How can a small protein grip a site that is partly a strand lined with acidic side chains and partly a greasy patch of helices? The strand offers backbone hydrogen bonds and negative charge, while the patch offers nonpolar surface to bury. This site belongs to a FAS1-like dehydratase domain-containing protein from Chloroflexota, and the binder is a 76-residue minibinder. All structures here are predicted, and every verdict on binding is computed from them rather than measured.

Target sequence: MFDKDKLGHSFPPFQFELERTKIRELALAIGDSNPIYQSLEAAQAAGYSDIPLFPTAPTILSFWGNTQLWEQLKSVGINVLRILHGEEEYSYLAPINAGDILTGTTTIIDGKTRHSKDGSSMDIITTETRYTNQHQQTVLSAKTMFVVREDAPQQ

Starting binder: QMKMKYKNMALIYAEDNGISIEEAFEKLLSMSDEEVKEAAKKFGGSDDPDNDFPKDPDLIRQLLRTKRFVYNLMFN

Folding the sequences together gives this model.
């Protein structure tokens, strides 16, 4: 169960380079065949200076950039085997380009447990990961609501 | 500055239709442009007037594909 004493906790920062090959691989992995994610020439013909990050990428950035993600979630009492993404909110605050070095810091900004009459419970946890680039500009806020369901205890 | 706020559309669709989330992804991704836009309103939470929730069916499908990938990472 979510540890309520962890509300407001920030995890150690993580850092990664947003390489062209990373964007290409992520686009292929989700099944988006748009050539702007695969070819610098196609991206430039479409008016981009480089291969762009696709607009929905914030959902997966922490999975690729934070090697400690699962341990961090476990450390606050989240059962990662029963976790689902709920509601999400991304704010693009400045441009993100291939070659950027992104530093992410994840903070637990909300957490509660709901109980059902059958003895089951549900943790609802919201995290915010803020990303800064190599120029110390904040480029992205990614808020994610995680839903964790626990079965009712056996009697 | 762009903001995107949305629910887990495939999960809500699956619950409403009594099907698995895997089936929901397949059904939603097979929809026409107009059908997927209507599903995004009903199940994706695109009715918040303070959002820049995507109205482009290709972007809605990109979101669905991204969420399917995350689901597969969590459960496979």

The binder's first strand pairs with target E88, Y90 and Y92, while its fourth helix lies across target I30, T56, I60 and F63. Each mutant is made from the baseline, the best design so far, and its changes are kept only if it outperforms that design.

## Mutant 1

Problem: What happens with M2E in the binder's strand and L59F in its fourth helix?

Solution: Predicted binding is essentially unchanged. E2 loses methionine's packing against target Y92 but keeps the backbone hydrogen bond, which needs no particular side chain. F59 reaches target T56 as well as P55, so a loss and a gain may cancel.

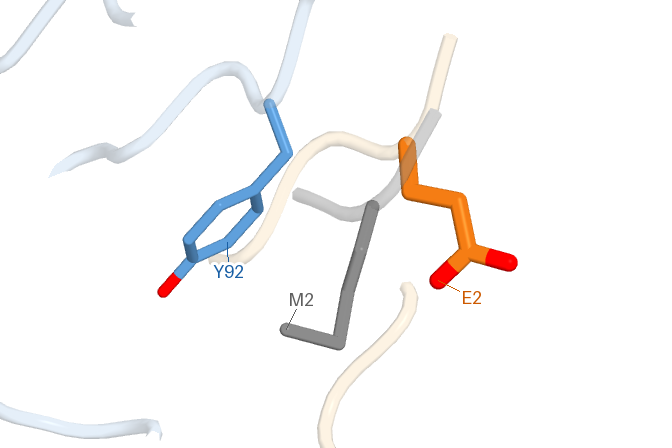
M2E beside target Y92, with the old side chain gray, the new one orange and target residues blue. In every panel, a dashed line is a polar contact in that particular model; the description keeps to bonds found in a majority of the models.

## Mutant 2

Problem: How does the binder respond to Y6R in the strand, with L59I and R65Y in the fourth helix?

Solution: Predicted affinity decreases sharply. In the baseline, Y6 hydrogen-bonds to target T59 and Y90 and lies against E88 and Y90, while L59 meets target P55 and R65 meets target I30 and G31. The mutant cannot be placed reliably on the target. Losing the ring at position 6 is a plausible cause, but any of the changes could contribute.

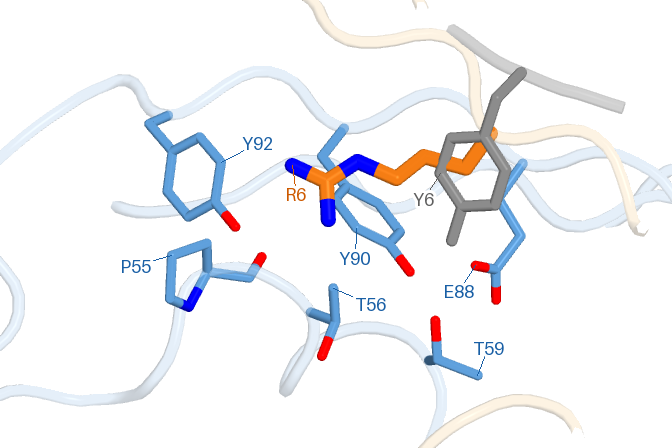
Y6R among target T56, T59, E88 and Y90.

## Mutant 3

Problem: What follows from E15Q in the first helix and F75L at the end of the fourth?

Solution: Computed binding stays about level. Position 15 has no lasting target contact with either side chain. The smaller L75 gives up phenylalanine's contact with target L84, suggesting that this contact contributes little.

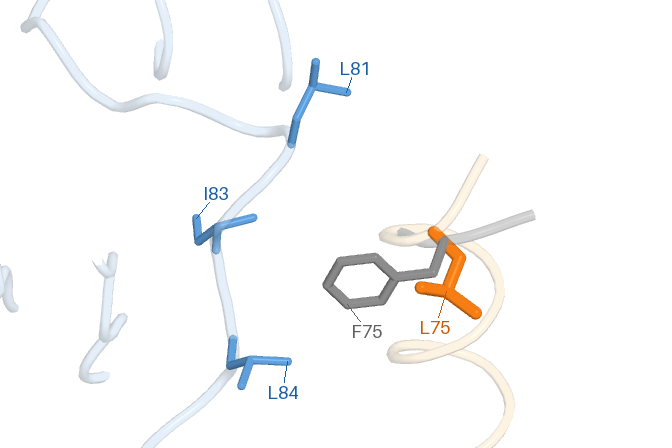
F75L near target L81, I83 and L84.

## Mutant 4

Problem: K3H and K5N replace two lysines on the binder's strand. What is the effect?

Solution: Predicted affinity hardly moves. Both lysines rest against target E89, as do their replacements. H3 adds hydrogen bonds to target E89 and S91, and N5 bonds to target E87. These bonds compete with water, and may only make up for the positive charge removed.

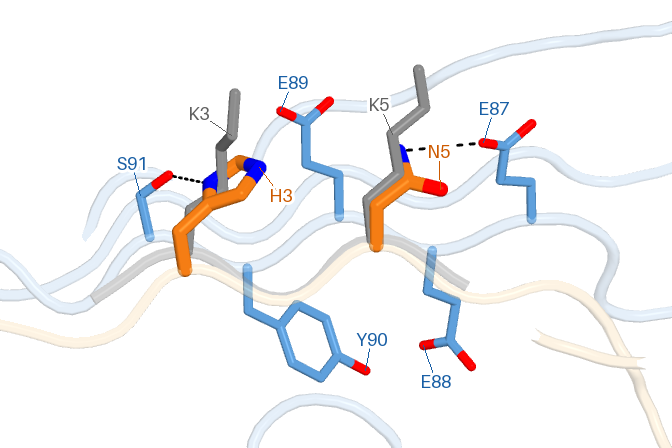
K3H and K5N opposite target E87, E89 and S91.

## Mutant 5

Problem: How do K67R and L73D, both in the fourth helix, affect the design?

Solution: The modelled interface is about as good as before. R67 preserves lysine's hydrogen bond to target H85 and salt bridge to E88. D73 loses leucine's nonpolar contact with target F63, apparently at little cost, although a new backbone bond from binder N8 to target G86 may compensate.

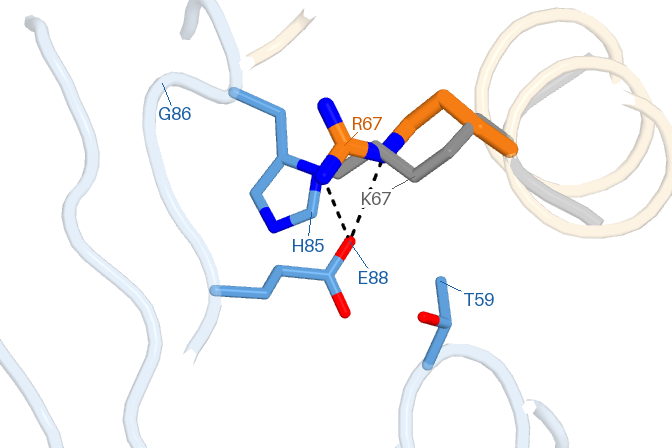
K67R with target T59, H85, G86 and E88.

## Mutant 6

Problem: What do Q1R at the amino terminus and L63V in the fourth helix do?

Solution: They leave predicted binding much the same. R1 stays against target L93 and adds a hydrogen bond to its backbone, while the shorter V63 still reaches target T56. A bond at a chain end, which is often mobile, may be worth little.

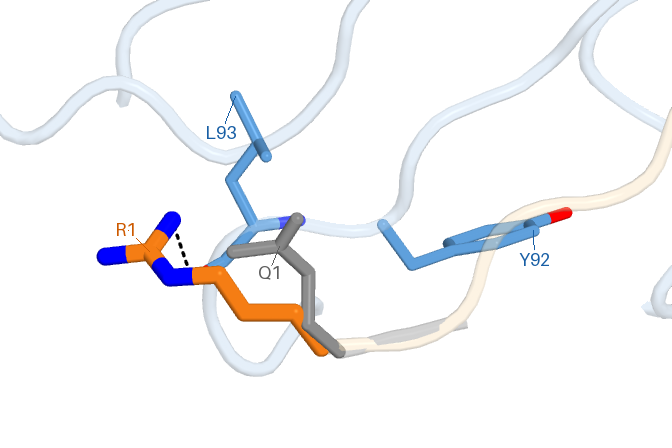
Q1R next to target Y92 and L93.

## Mutant 7

Problem: Where do L11V in the first helix and M74Y in the fourth leave the design?

Solution: It is neither a better nor a poorer predicted binder. Neither L11 nor V11 holds a steady target contact. Y74 keeps methionine's contact with target F63 and trades I83 for W70, seemingly an even exchange of nonpolar partners.

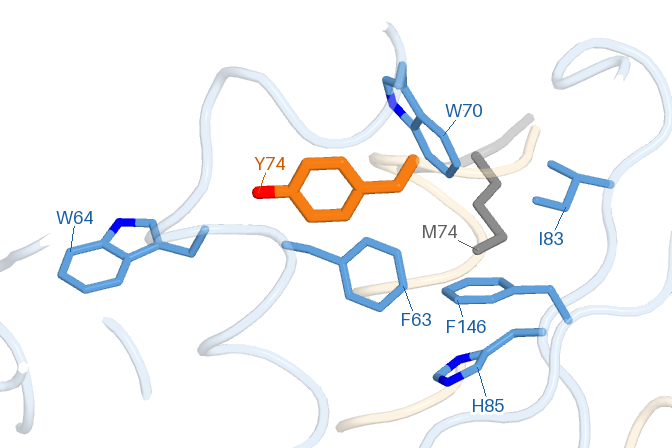
M74Y among target F63, W70, I83 and H85.

## Mutant 8

Problem: Q62D and F69D put two aspartates on the fourth helix. What results?

Solution: Computed binding goes down. Q62 hydrogen-bonds to target D32, Y37 and T56, whereas D62 loses that network and brings its negative charge near D32. F69 covers target A29, I30 and I60, which D69 only grazes. Charge repulsion and lost packing are both likely costs, but their shares cannot be separated.

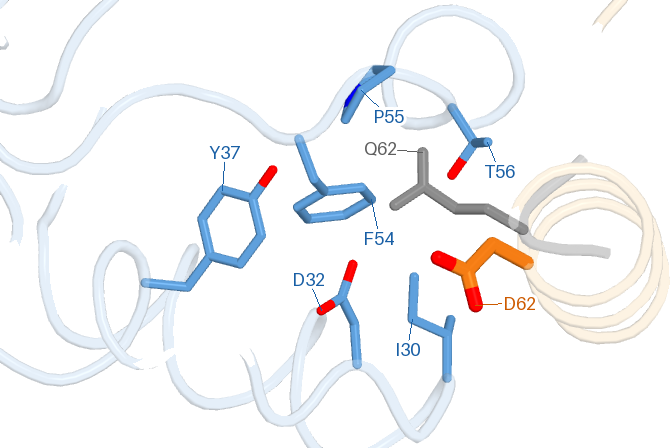
Q62D with target I30, D32, Y37 and T56.

## Mutant 9

Problem: What comes of K5R in the strand together with S46V in a loop?

Solution: Predicted affinity increases, and this mutant becomes the baseline. K5 lies against target E89, while R5 also reaches E87 and forms a salt bridge with it. Arginine's broad charged group seems suited to these neighbouring glutamates. Position 46 makes no stable target contact before or after, though an indirect effect of valine remains possible.

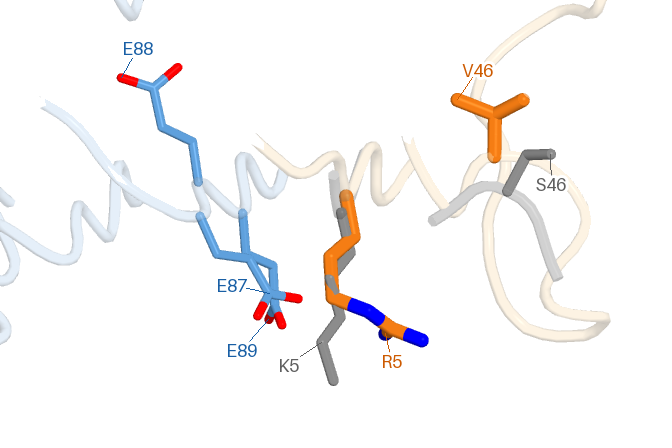
K5R and S46V, with target E87, E88 and E89.

## Mutant 10

Problem: With R5 and V46 in place, what do K3R in the strand and M74F in the fourth helix bring?

Solution: There is no clear shift in predicted binding. R3 leans on target E89 just as lysine does, without gaining a partner. F74 retains methionine's contacts in this baseline with target F63, W70, I83 and H85, losing only F146.

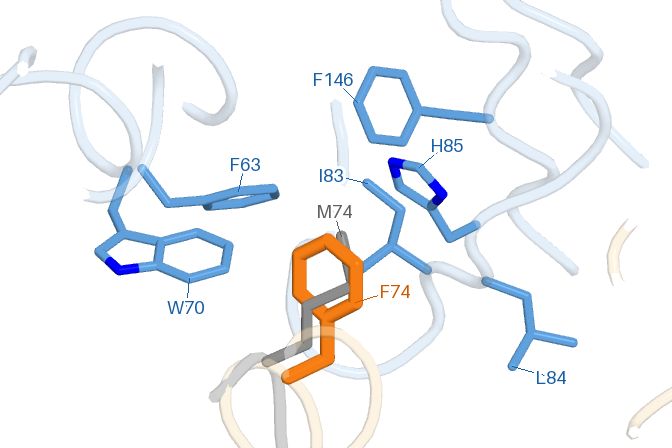
M74F among target F63, W70, I83, H85 and F146.

## Mutant 11

Problem: How does the design fare with M2F and Y6F in the strand and K67Q in the fourth helix?

Solution: The modelled interface improves, and all three changes are kept. F2 preserves the backbone bond and packing with target Y92. F6 loses tyrosine's side-chain hydrogen bonds to target T59, E88 and Y90, but keeps its backbone bond and its packing against E88 and Y90. Q67 gives up lysine's bonds to target H85, G86 and E88, while binder N8 gains a backbone bond to target G86.

The contacts do not readily explain the gain. Burying polar groups means stripping away their water, so perhaps the lost bonds barely repay that cost. No single change can take the credit.

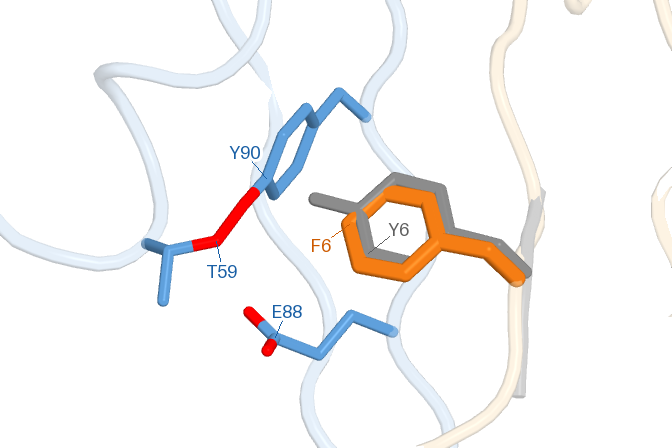
Y6F beside target T59, E88 and Y90.

## Mutant 12

Problem: What is the effect of K3A in the strand and F75N in the fourth helix?

Solution: Computed binding holds roughly steady. A3 only brushes target E89, where lysine packs, and binder R5 loses a salt bridge to that glutamate. N75 drops phenylalanine's faint contact with target L81 and I83. Neither original side chain appears essential.

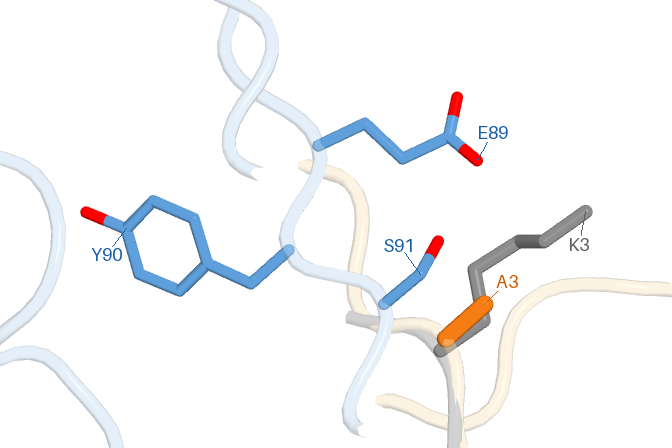
K3A opposite target E89, Y90 and S91.

## Mutant 13

Problem: What happens when the fourth helix takes L59V and R68E?

Solution: Predicted affinity is about the same. V59 loses leucine's packing on target P55 and just skims T56, while E68 loses arginine's glancing contact with target I30. Both positions seem peripheral, although a new salt bridge from binder K3 to target E89 could mask a small cost.

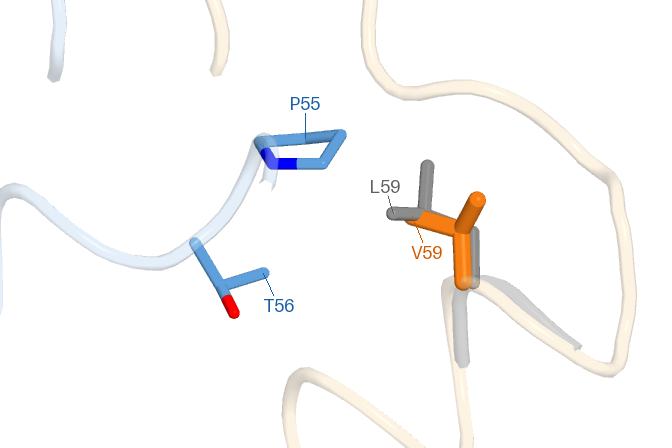
L59V near target P55 and T56.

## Mutant 14

Problem: How do F6T in the strand and T66F and L73M in the fourth helix play out?

Solution: This mutant is a poorer predicted binder. T6 keeps the backbone bond to target E88 but loses the ring's packing against E88 and Y90. F66 touches more of the target, adding I30, F54 and T59, yet forfeits threonine's hydrogen bond to T56. Its bulk may disturb its neighbours, since binder Q62 loses its bond to the target T56 backbone and binder F69 leaves target A29. M73, like leucine, meets target F63.

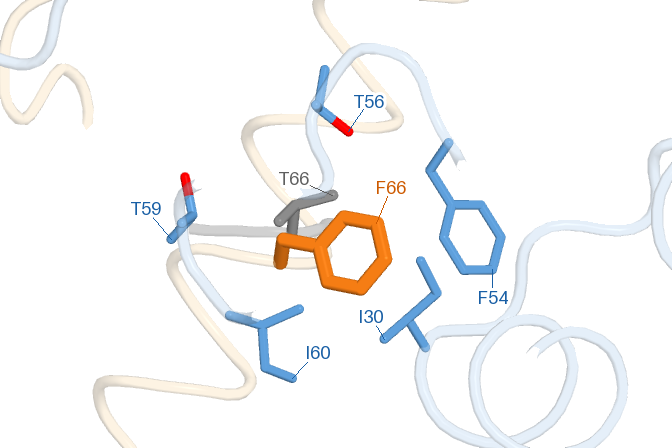
T66F among target I30, F54, T56, T59 and I60.

## Mutant 15

Problem: Q1S and N8L flank the binder's strand. What do they do?

Solution: Predicted binding is improved, and both changes join the baseline. S1 settles against target L93, which glutamine scarcely reaches in the preceding baseline. L8 keeps asparagine's backbone bond to target G86 and also packs against that residue. Closer seating at either end of the strand could explain the gain.

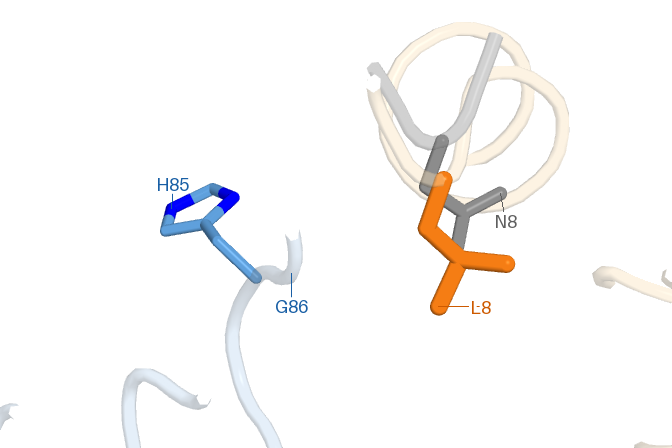
N8L beside target H85 and G86.

## Mutant 16

Problem: What follows from F6L in the strand and E15R in the first helix?

Solution: The modelled interface deteriorates greatly. L6 retains the backbone bond to target E88 and contact with Y90, but no longer packs against E88. R15 loses glutamate's marginal contact with target L84, and binder R5 loses its salt bridge to target E89. These modest differences do not fully explain so large a drop, though leucine may be a poor substitute for a flat ring.

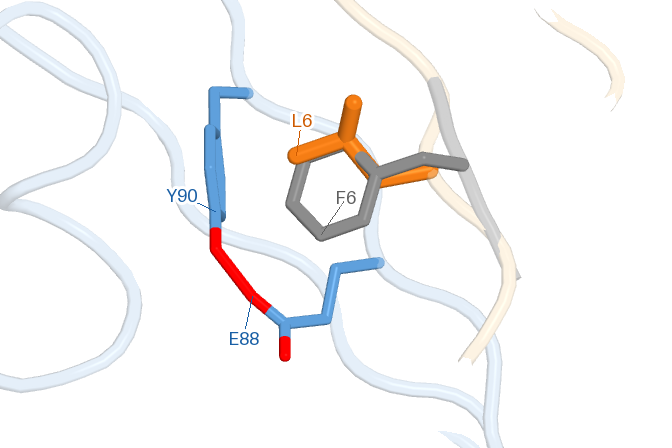
F6L with target E88 and Y90.

## What this target wants

The best design is mutant 15, a far better predicted binder than the start. It carries Q1S, M2F, K5R, Y6F, N8L, S46V and K67Q.

Final binder: SFKMRFKLMALIYAEDNGISIEEAFEKLLSMSDEEVKEAAKKFGGVDDPDNDFPKDPDLIRQLLRTQRFVYNLMFN

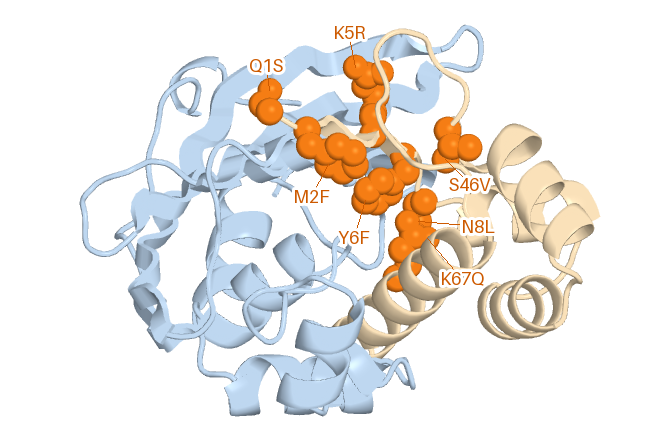
The whole final complex, with the target pale blue, the binder pale orange and side chains that differ from the start as orange spheres.

The predictions favor a binder whose backbone at positions 2, 4, 6 and 8 pairs with target Y92, Y90, E88 and G86. Position 6 appears to need an aromatic ring: arginine, threonine and leucine each accompany reduced predicted binding, though always alongside other changes. Arginine at 5, facing target E87 and E89, belongs to a favored combination, as do serine at 1, phenylalanine at 2 and leucine at 8.

On the fourth helix, the predictions favor keeping Q62 to hydrogen-bond with target D32, Y37 and T56, a small polar T66 beside target T56, and a large nonpolar F69 over target A29, I30 and I60. Binder positions 3, 59, 63 and 73 to 75 tolerate the substitutions seen in the neutral mutants, and the salt bridge from position 67 is dispensable. The predictions argue against removing the ring at 6, crowding position 66, or placing acidic side chains at 62 and 69, and they do not reliably reward extra hydrogen bonds.